A nanobody against a Geminicoccus VapC family toxin

The nanobody covers a largely helical surface, bordered by strands and loops, on a VapC family toxin from a Geminicoccus type II toxin-antitoxin system. All structures here are predicted, and every shift in binding is a computational model's judgement rather than a measurement.

Target sequence: MVVDASVAIGAFMPDEPPRARILLSEAAAAGPLYAPAYWSAEVASGFLAAERRLRFTSAHMSAAFASLNELNVNIDMNTPMIAFGPLVHLARQHRLSVYDAGYLELAMRLTVPLLTFDRALARAADAQGVHVPLQ

Starting binder: QVQLQESGGGLVQAGGSLRLSCVASGRTAGLAQFVWFRQAPGKERKFVAAIYRRGTLYAESVKGRFTISRDNAKNTVHLQMNSLKPEDTAVYYCHSVEPENFEHYWGKGTQVTVSS

Here is the predicted structure of the unmutated complex.
């Protein structure tokens, strides 16, 4: 299953319902998790933004990183070929950012579901026959 | 563990057609995506078309002229190229990615030459 940054960030927000945490835990139990190479940077950026808004402490961040590392997310390290190949065209077709298109393309290529809370990405995934699990 | 073999290239006049084939052999289970790239002399390799289990993508320069298709029973991908132009002249490469280890596989390429 491909996991986008929004679900990973949401899973560790102490002021949010446990929905993201439950979905991520169930996905990890069901099989391998996958993400594009930039996923770690997006997640770290989201945690830092939450810290700056006082929703998230540096202790929360350290615990979240440890927990995310234990998930053993499989990272697609060959992003340049993908970025100059199908990603731009997929992003254009669905009016996505190239970053969001990367999650979708990986799910299409691996023939696995996509875990996201982004509604535009979920609509694009549905249009491409990629299952997006509902909460 | 996957081998890709392209065929169907050649010399053709502008406005003509060619059909390229890419045959996959070896451990092909799980390959859900195939991509055609092309490389003109002295230029970078560029995206042409991709096919997934569902759906296709095309570069703008070939949309409406080229059609990618697959025959899963034969582990073969085709690129039907119509209304060929001199700027389509390139070596055409077939590409796929192994899902479990993200290993990239390339064919050796097939030359397409479009004369004006």
């Amino acid at each position: 299953m491909v996991v986008d940054a929004s679900v990973a960030i949401g899973a560790f927000m102490p002021d949010e319902p446990p929905r993201a945490r439950i979905l991520l835990s169930e996905a990890a139990a069901a099989g391998p998790l996958y993400a594009p190479a930039y996923w770690s940077a997006e997640v770290a950026s989201g945690f830092l933004a939450a810290e700056r808004r006082l929703r998230f402490t540096s202790a929360h961040m350290s615990a979240a990183f440890a927990s995310l590392n234990e998930l053993n997310v499989n990272i697609d390290m060959n992003t340049p070929m993908i970025a100059f190949g199908p990603l731009v065209h997929l992003a254009r077709q669905h009016r996505l950012s190239v970053y969001d298109a990367g999650y979708l393309e990986l799910a299409m290529r691996l023939t696995v579901p996509l875990l996201t809370f982004d509604r535009a990405l979920a609509r694009a995934a549905d249009a491409q026959g990629v299952h997006v699990p509902l909460q | 563990q996957v081998q890709l073999q392209e065929s169907g290239g050649g010399l053709v006049q502008a406005g003509g057609s060619l059909r390229l084939s890419c045959v996959a052999s070896g451990r092909t289970a799980g390959l859900a995506q195939f991509v055609w790239f092309r490389q003109a002399p002295g230029k970078e390799r560029k995206f042409v078309a991709a096919i997934y289990r569902r759906g296709t993508l095309y570069a703008e320069s070939v949309k409406g002229r080229f059609t990618i298709s697959r025959d899963n029973a034969k582990n073969t991908v085709h690129l039907q190229m119509n209304s060929l132009k001199p700027e389509d002249t390139a070596v055409y490469y077939c590409h796929s990615v192994e899902p479990e280890n993200f290993e990239h596989y390339w064919g050796k390429g097939t030359q397409v030459t479009v004369s004006s």

Residues are numbered sequentially along each chain, not by an antibody scheme. Each design is built on, and compared with, the best so far, called the parent sequence. All changes are in the binder.

Q: What does Y52T, in CDR2, do?

A: It comes out far behind in the prediction. Y52 hydrogen-bonds to target E105 and lies against E105, M108 and R109 on one helix. The model cannot reliably place the threonine design, but the shorter side chain probably fails to span that patch.

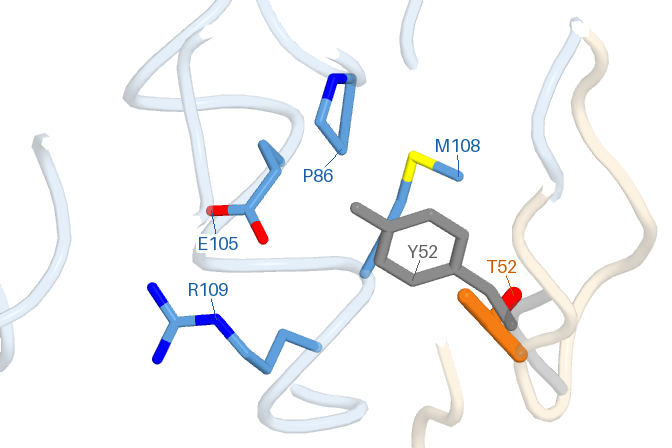
Y52T beside target E105, M108 and R109, with the old side chain gray, the new one orange and target residues blue. In every panel, a dashed line is a polar contact in that particular model; the text follows the consensus of the predictions, so the two can differ.

Q: How does Y52F+A59P, both in CDR2, fare?

A: By the model, it is far less likely to bind. Phenylalanine lacks the hydroxyl that bonds to target E105, while proline restricts the backbone where A59 grazes target H89. No dependable structure emerges, and this design cannot separate the two effects.

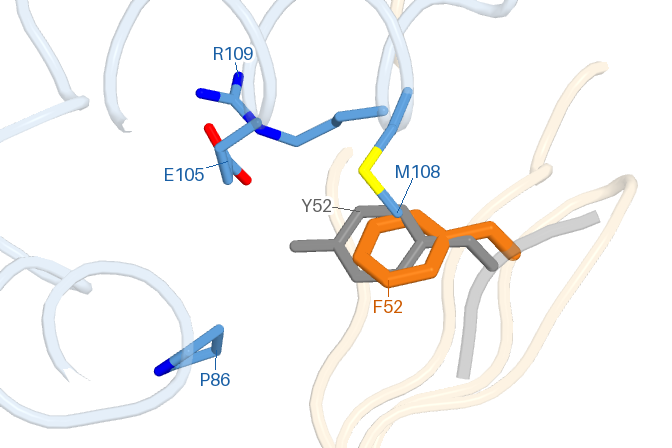
Y52F near target P86, E105, M108 and R109.

Q: What about R54T+F102L, in CDR2 and CDR3?

A: The pair falls behind in the prediction. R54 rests on target G129, and F102 contacts target Y34, N74, I75, D76 and L110 while its backbone bonds to N78. Both replacements are smaller, but their placement is uncertain and neither can be singled out.

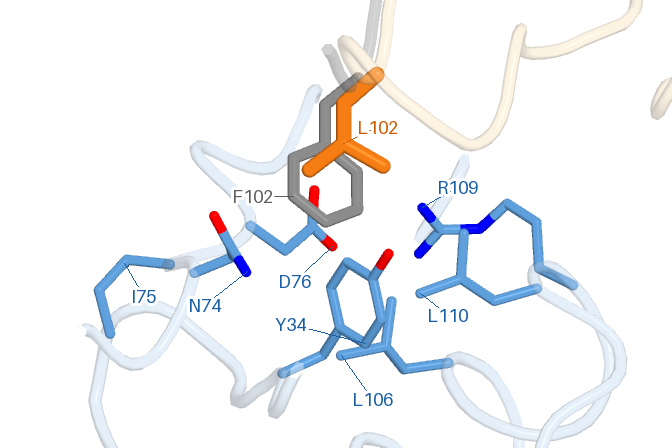
F102L among target Y34, N74, I75, D76 and L110.

Q: What follows from H104A, in CDR3?

A: This design comes out far ahead in the prediction. H104 presses against target N78 and hydrogen-bonds to it, whereas alanine hardly reaches it, and binder V97 now meets N78 instead. The histidine may have crowded this spot at a cost greater than its bond was worth. H104A enters the parent sequence.

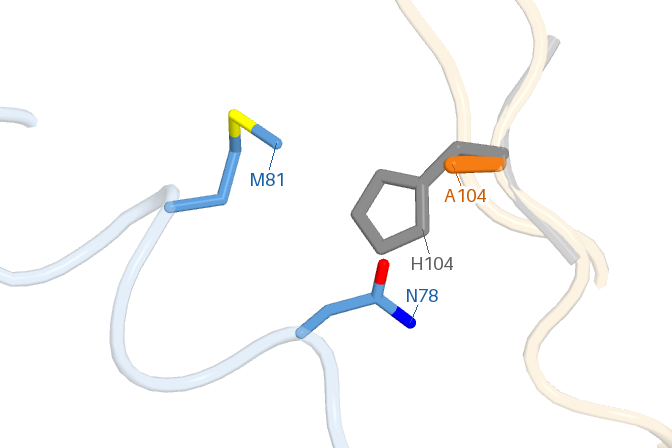
H104A beside target N78 and M81.

Q: How does the CDR2 pair Y52I+R54A compare?

A: The prediction puts it far behind. Isoleucine cannot make the tyrosine's bond to target E105, and alanine removes most of the side chain that meets target G129. Either could matter, and there is no trustworthy complex to inspect.

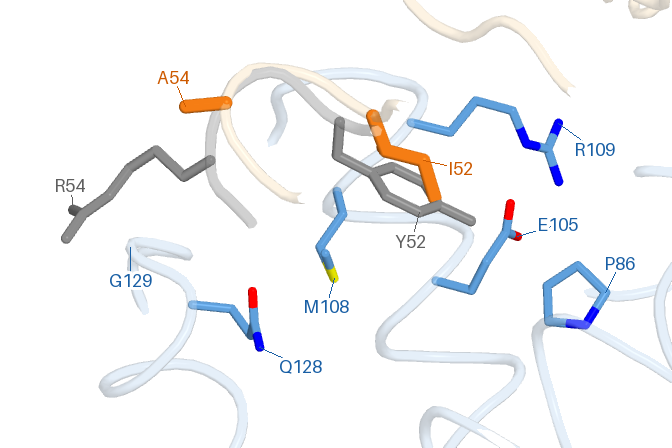
Y52I+R54A with target E105, M108, R109, Q128 and G129.

Q: What happens with L57Y+F102N, in CDR2 and CDR3?

A: Binding is less likely, by the model. Position 57 shifts from target P86 and L90 to H89 and L90. N102 hydrogen-bonds to target D76, N78 and R109 and still meets L110, but gives up the ring's contacts with Y34, N74, I75 and L106. Elsewhere, binder V97 moves from target N78 to R109, while binder Y52 and H95 pick up target P86 and M81, respectively. The new bonds apparently do not repay what is lost, though either change could be responsible.

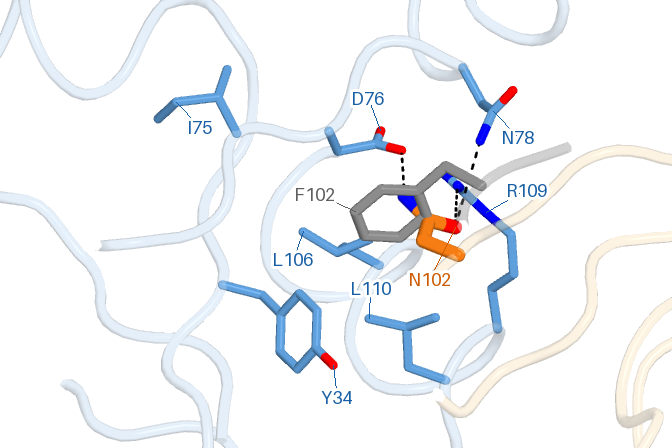
F102N with target D76, N78, R109 and L110.

Q: Where does V97G, in CDR3, land?

A: It lands far behind in the prediction. V97 sits against target N78, and glycine has no side chain to put there. The model settles on no clear arrangement, so a gap or a floppier loop is only a plausible explanation.

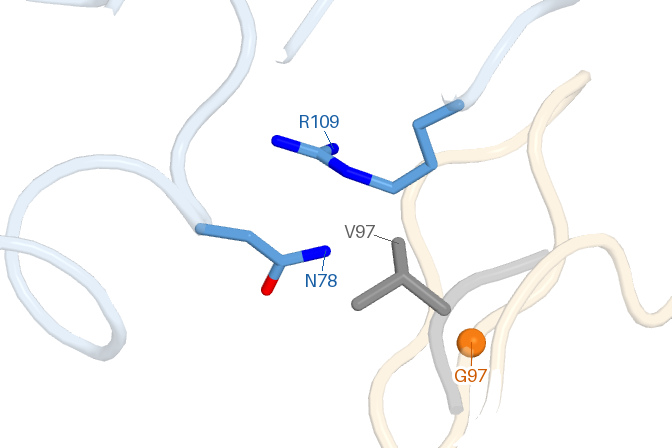
V97G near target N78 and R109.

Q: And V97I?

A: By the model, this design is more likely to bind. Isoleucine keeps the contact with target N78 and also reaches R109, although binder Y58 loses its backbone bond to target H89. One extra carbon seems to fill the space better while preserving valine's branched, nonpolar character. The parent sequence now carries V97I+H104A.

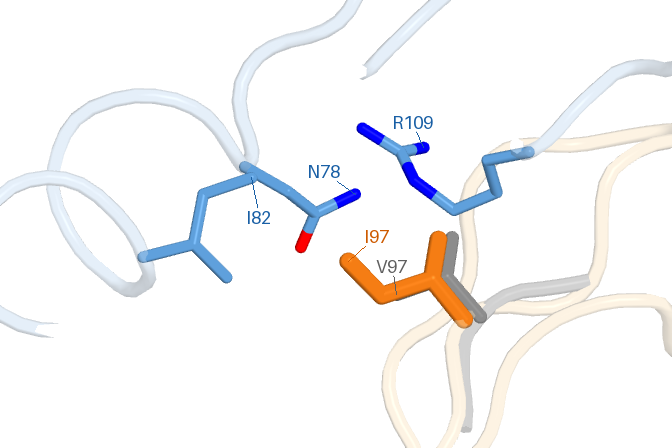
V97I with target N78, I82 and R109.

Q: What does I97D do at the same position?

A: It drops far behind in the prediction. Isoleucine bridges target N78 and R109, while the aspartate design has no reliable placement. A negative charge near arginine might look attractive, but partly burying it probably costs more than any pairing returns.

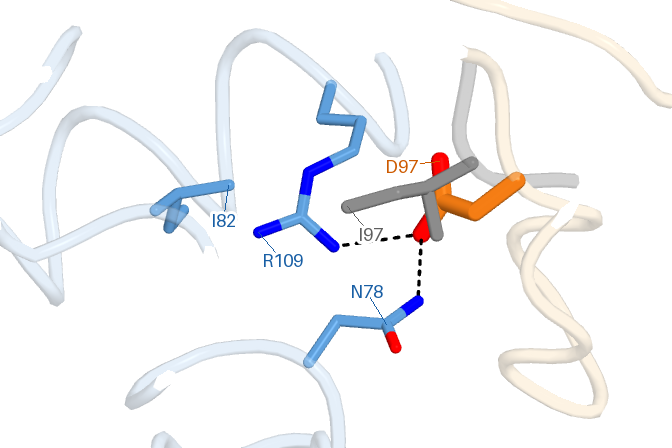
I97D with target N78, I82 and R109.

Q: How does Q33D+F102L, in CDR1 and CDR3, turn out?

A: The model rates it less likely to bind. D33 still lies against target R109 but loses glutamine's hydrogen bond to E105, and it may repel that glutamate. L102 retains target D76, L110 and the backbone bond to N78, while losing Y34, N74, I75 and L106. This design alone cannot apportion the cost.

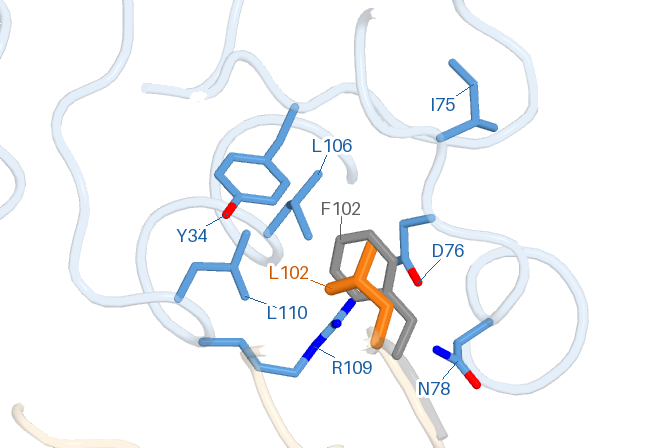
F102L near target Y34, D76, N78 and L110.

Q: What is the effect of Y52F alone?

A: It comes out far behind in the prediction. The ring still contacts target E105, M108 and R109, but the hydrogen bond to E105 is gone. Since only the hydroxyl is removed, that bond appears central to the modelled interface.

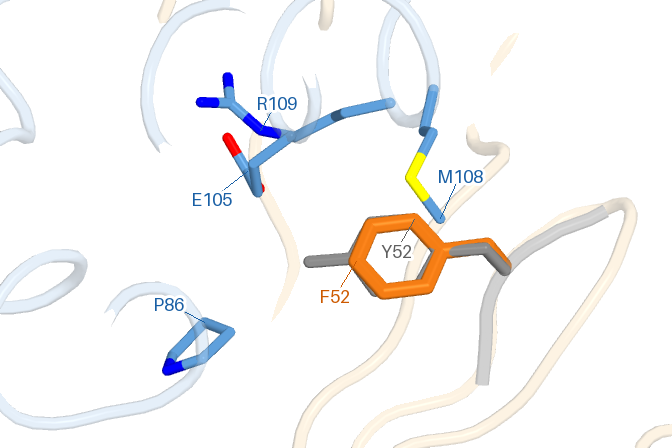
Y52F beside target E105, M108 and R109.

Q: How about Y52S?

A: Serine makes binding far less likely, by the model. It offers a hydroxyl, but presumably too near the backbone to reach target E105, and it has no ring to cover M108 and R109. Its own contacts cannot be assigned with confidence.

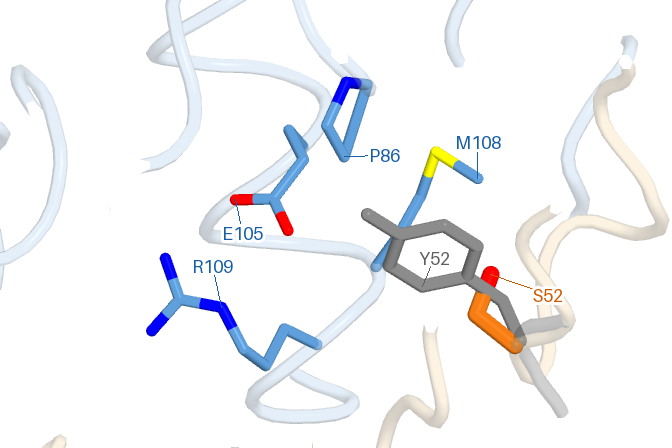
Y52S laid onto the earlier design's pose, with target E105, M108 and R109.

Q: What does F102L do by itself?

A: It comes out about level in the prediction and is not kept. Leucine again holds target D76, L110 and the backbone bond to N78 while losing the ring's wider contacts, and binder L57 gains target H89. The ring therefore seems dispensable. This points to Q33D as the liability in Q33D+F102L. It also casts suspicion on R54T in the earlier pair, though less firmly because that parent sequence differs.

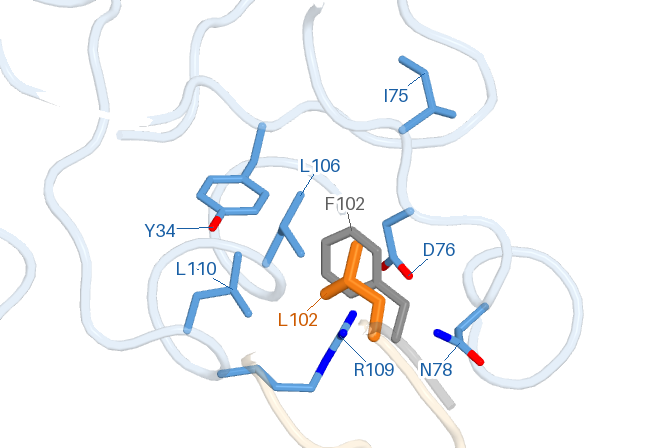
F102L with target Y34, I75, D76, L106 and L110.

Q: Where does Y52N+L57V, in CDR2, stand?

A: It stands far behind in the prediction. Asparagine shortens the side chain facing target E105, and valine shortens the one against target P86 and L90. The complex is too uncertain to read, although the result fits the other losses of Y52.

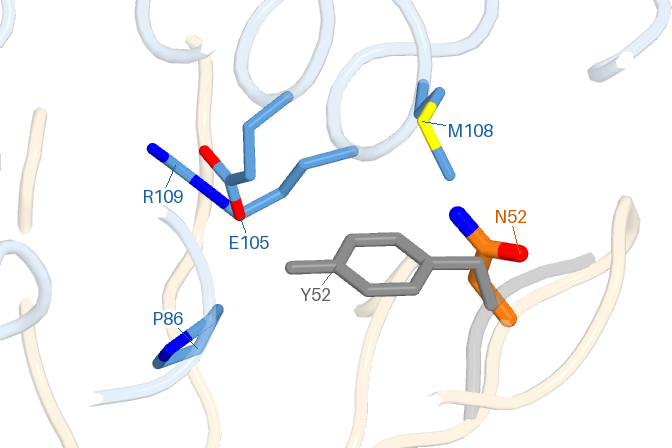
Y52N laid onto the earlier design's pose, near target P86, E105, M108 and R109.

Q: What comes of Y58Q, in CDR2?

A: By the model, binding is about as likely as before. Tyrosine and glutamine both merely brush target H89, so this side chain probably contributes little. The parent sequence keeps Y58.

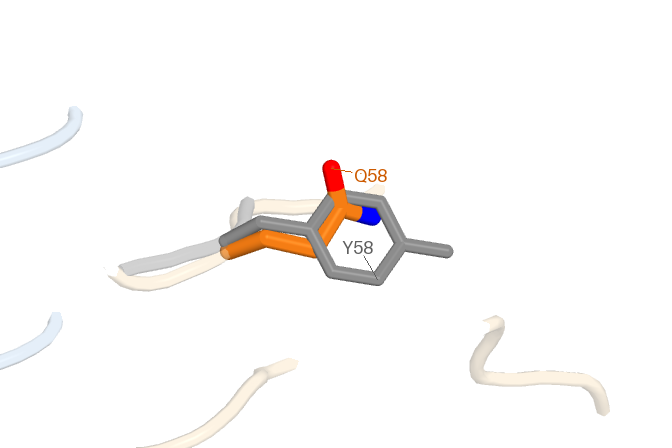
Y58Q, with no target residue close enough to be drawn.

Q: How does R53Y+H95Y, in CDR2 and CDR3, perform?

A: The pair comes out ahead in the prediction. Y53 rests on target T111, as the arginine does in the parent sequence. Y95 settles against target M81, which histidine only grazes, and binder L57 gains target H89. A larger aromatic ring against methionine is a plausible benefit, but neither change is tested alone. Both join the parent sequence.

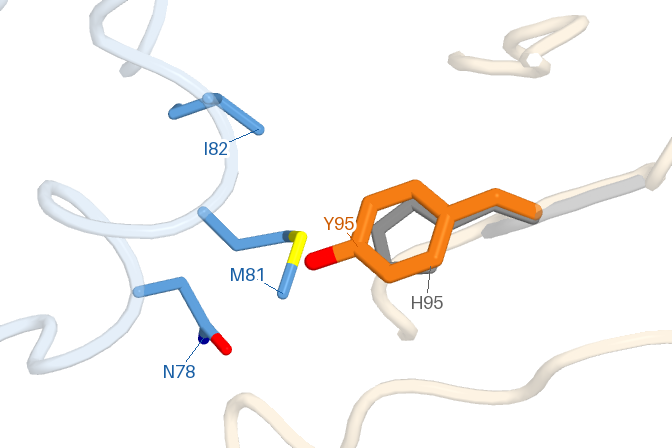
H95Y beside target N78, M81 and I82.

Q: What does Y52N do in this parent sequence?

A: The design is far less likely to bind, by the model. Y52 still bonds to target E105 and covers M108 and R109 in the parent sequence. Asparagine can donate a hydrogen bond but probably lacks the reach, though no dependable structure is available to confirm this.

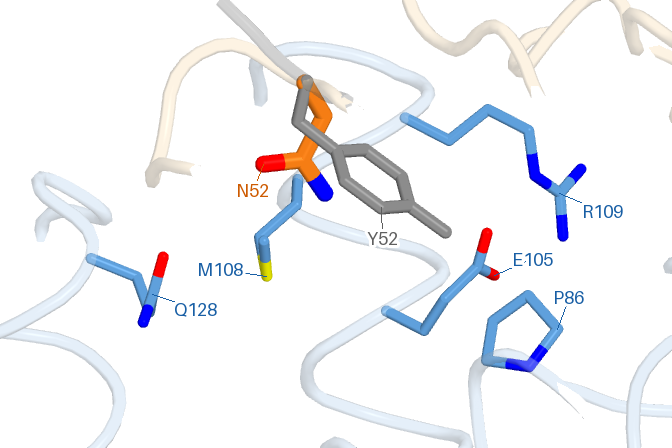
Y52N laid onto the earlier design's pose, with target E105, M108, R109 and Q128.

The best design overall carries R53Y+H95Y+V97I+H104A. It comes out far ahead of the starting binder in the prediction, with a confidently modelled interface.

Final binder: QVQLQESGGGLVQAGGSLRLSCVASGRTAGLAQFVWFRQAPGKERKFVAAIYYRGTLYAESVKGRFTISRDNAKNTVHLQMNSLKPEDTAVYYCYSIEPENFEAYWGKGTQVTVSS

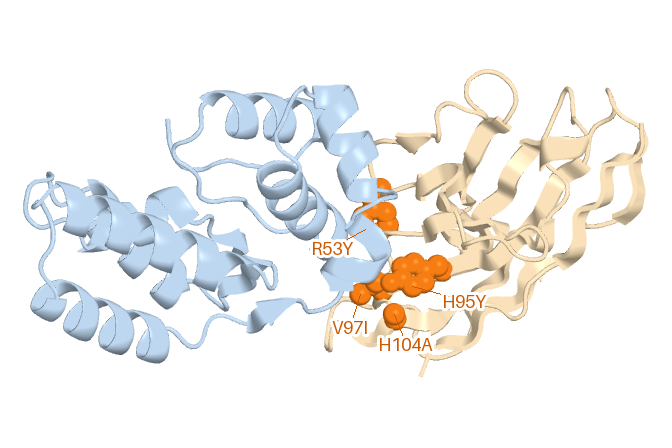
The whole final complex, with the target pale blue, the binder pale orange and side chains that differ from the start as orange spheres.

The predictions favor a binder anchored on the target helix bearing E105, M108 and R109. Binder position 52 needs tyrosine's combination of reach and hydroxyl, since every design replacing it falls far behind. Glutamine at 33 supplies another bond to target E105, and aspartate there appears best avoided.

In CDR3, the model favors a branched nonpolar side chain at 97, with isoleucine the best tried between target N78 and R109, and a small one, alanine, at 104. Position 102 accepts phenylalanine or leucine against target D76 and L110. Tyrosines at 53 and 95 are favored as a pair, facing target T111 and M81. Binder F47 and L57 cover the target surface around P86 and H89, while position 58 tolerates glutamine. The predictions argue against glycine or aspartate at 97, and against assuming that an extra hydrogen bond always improves the fit.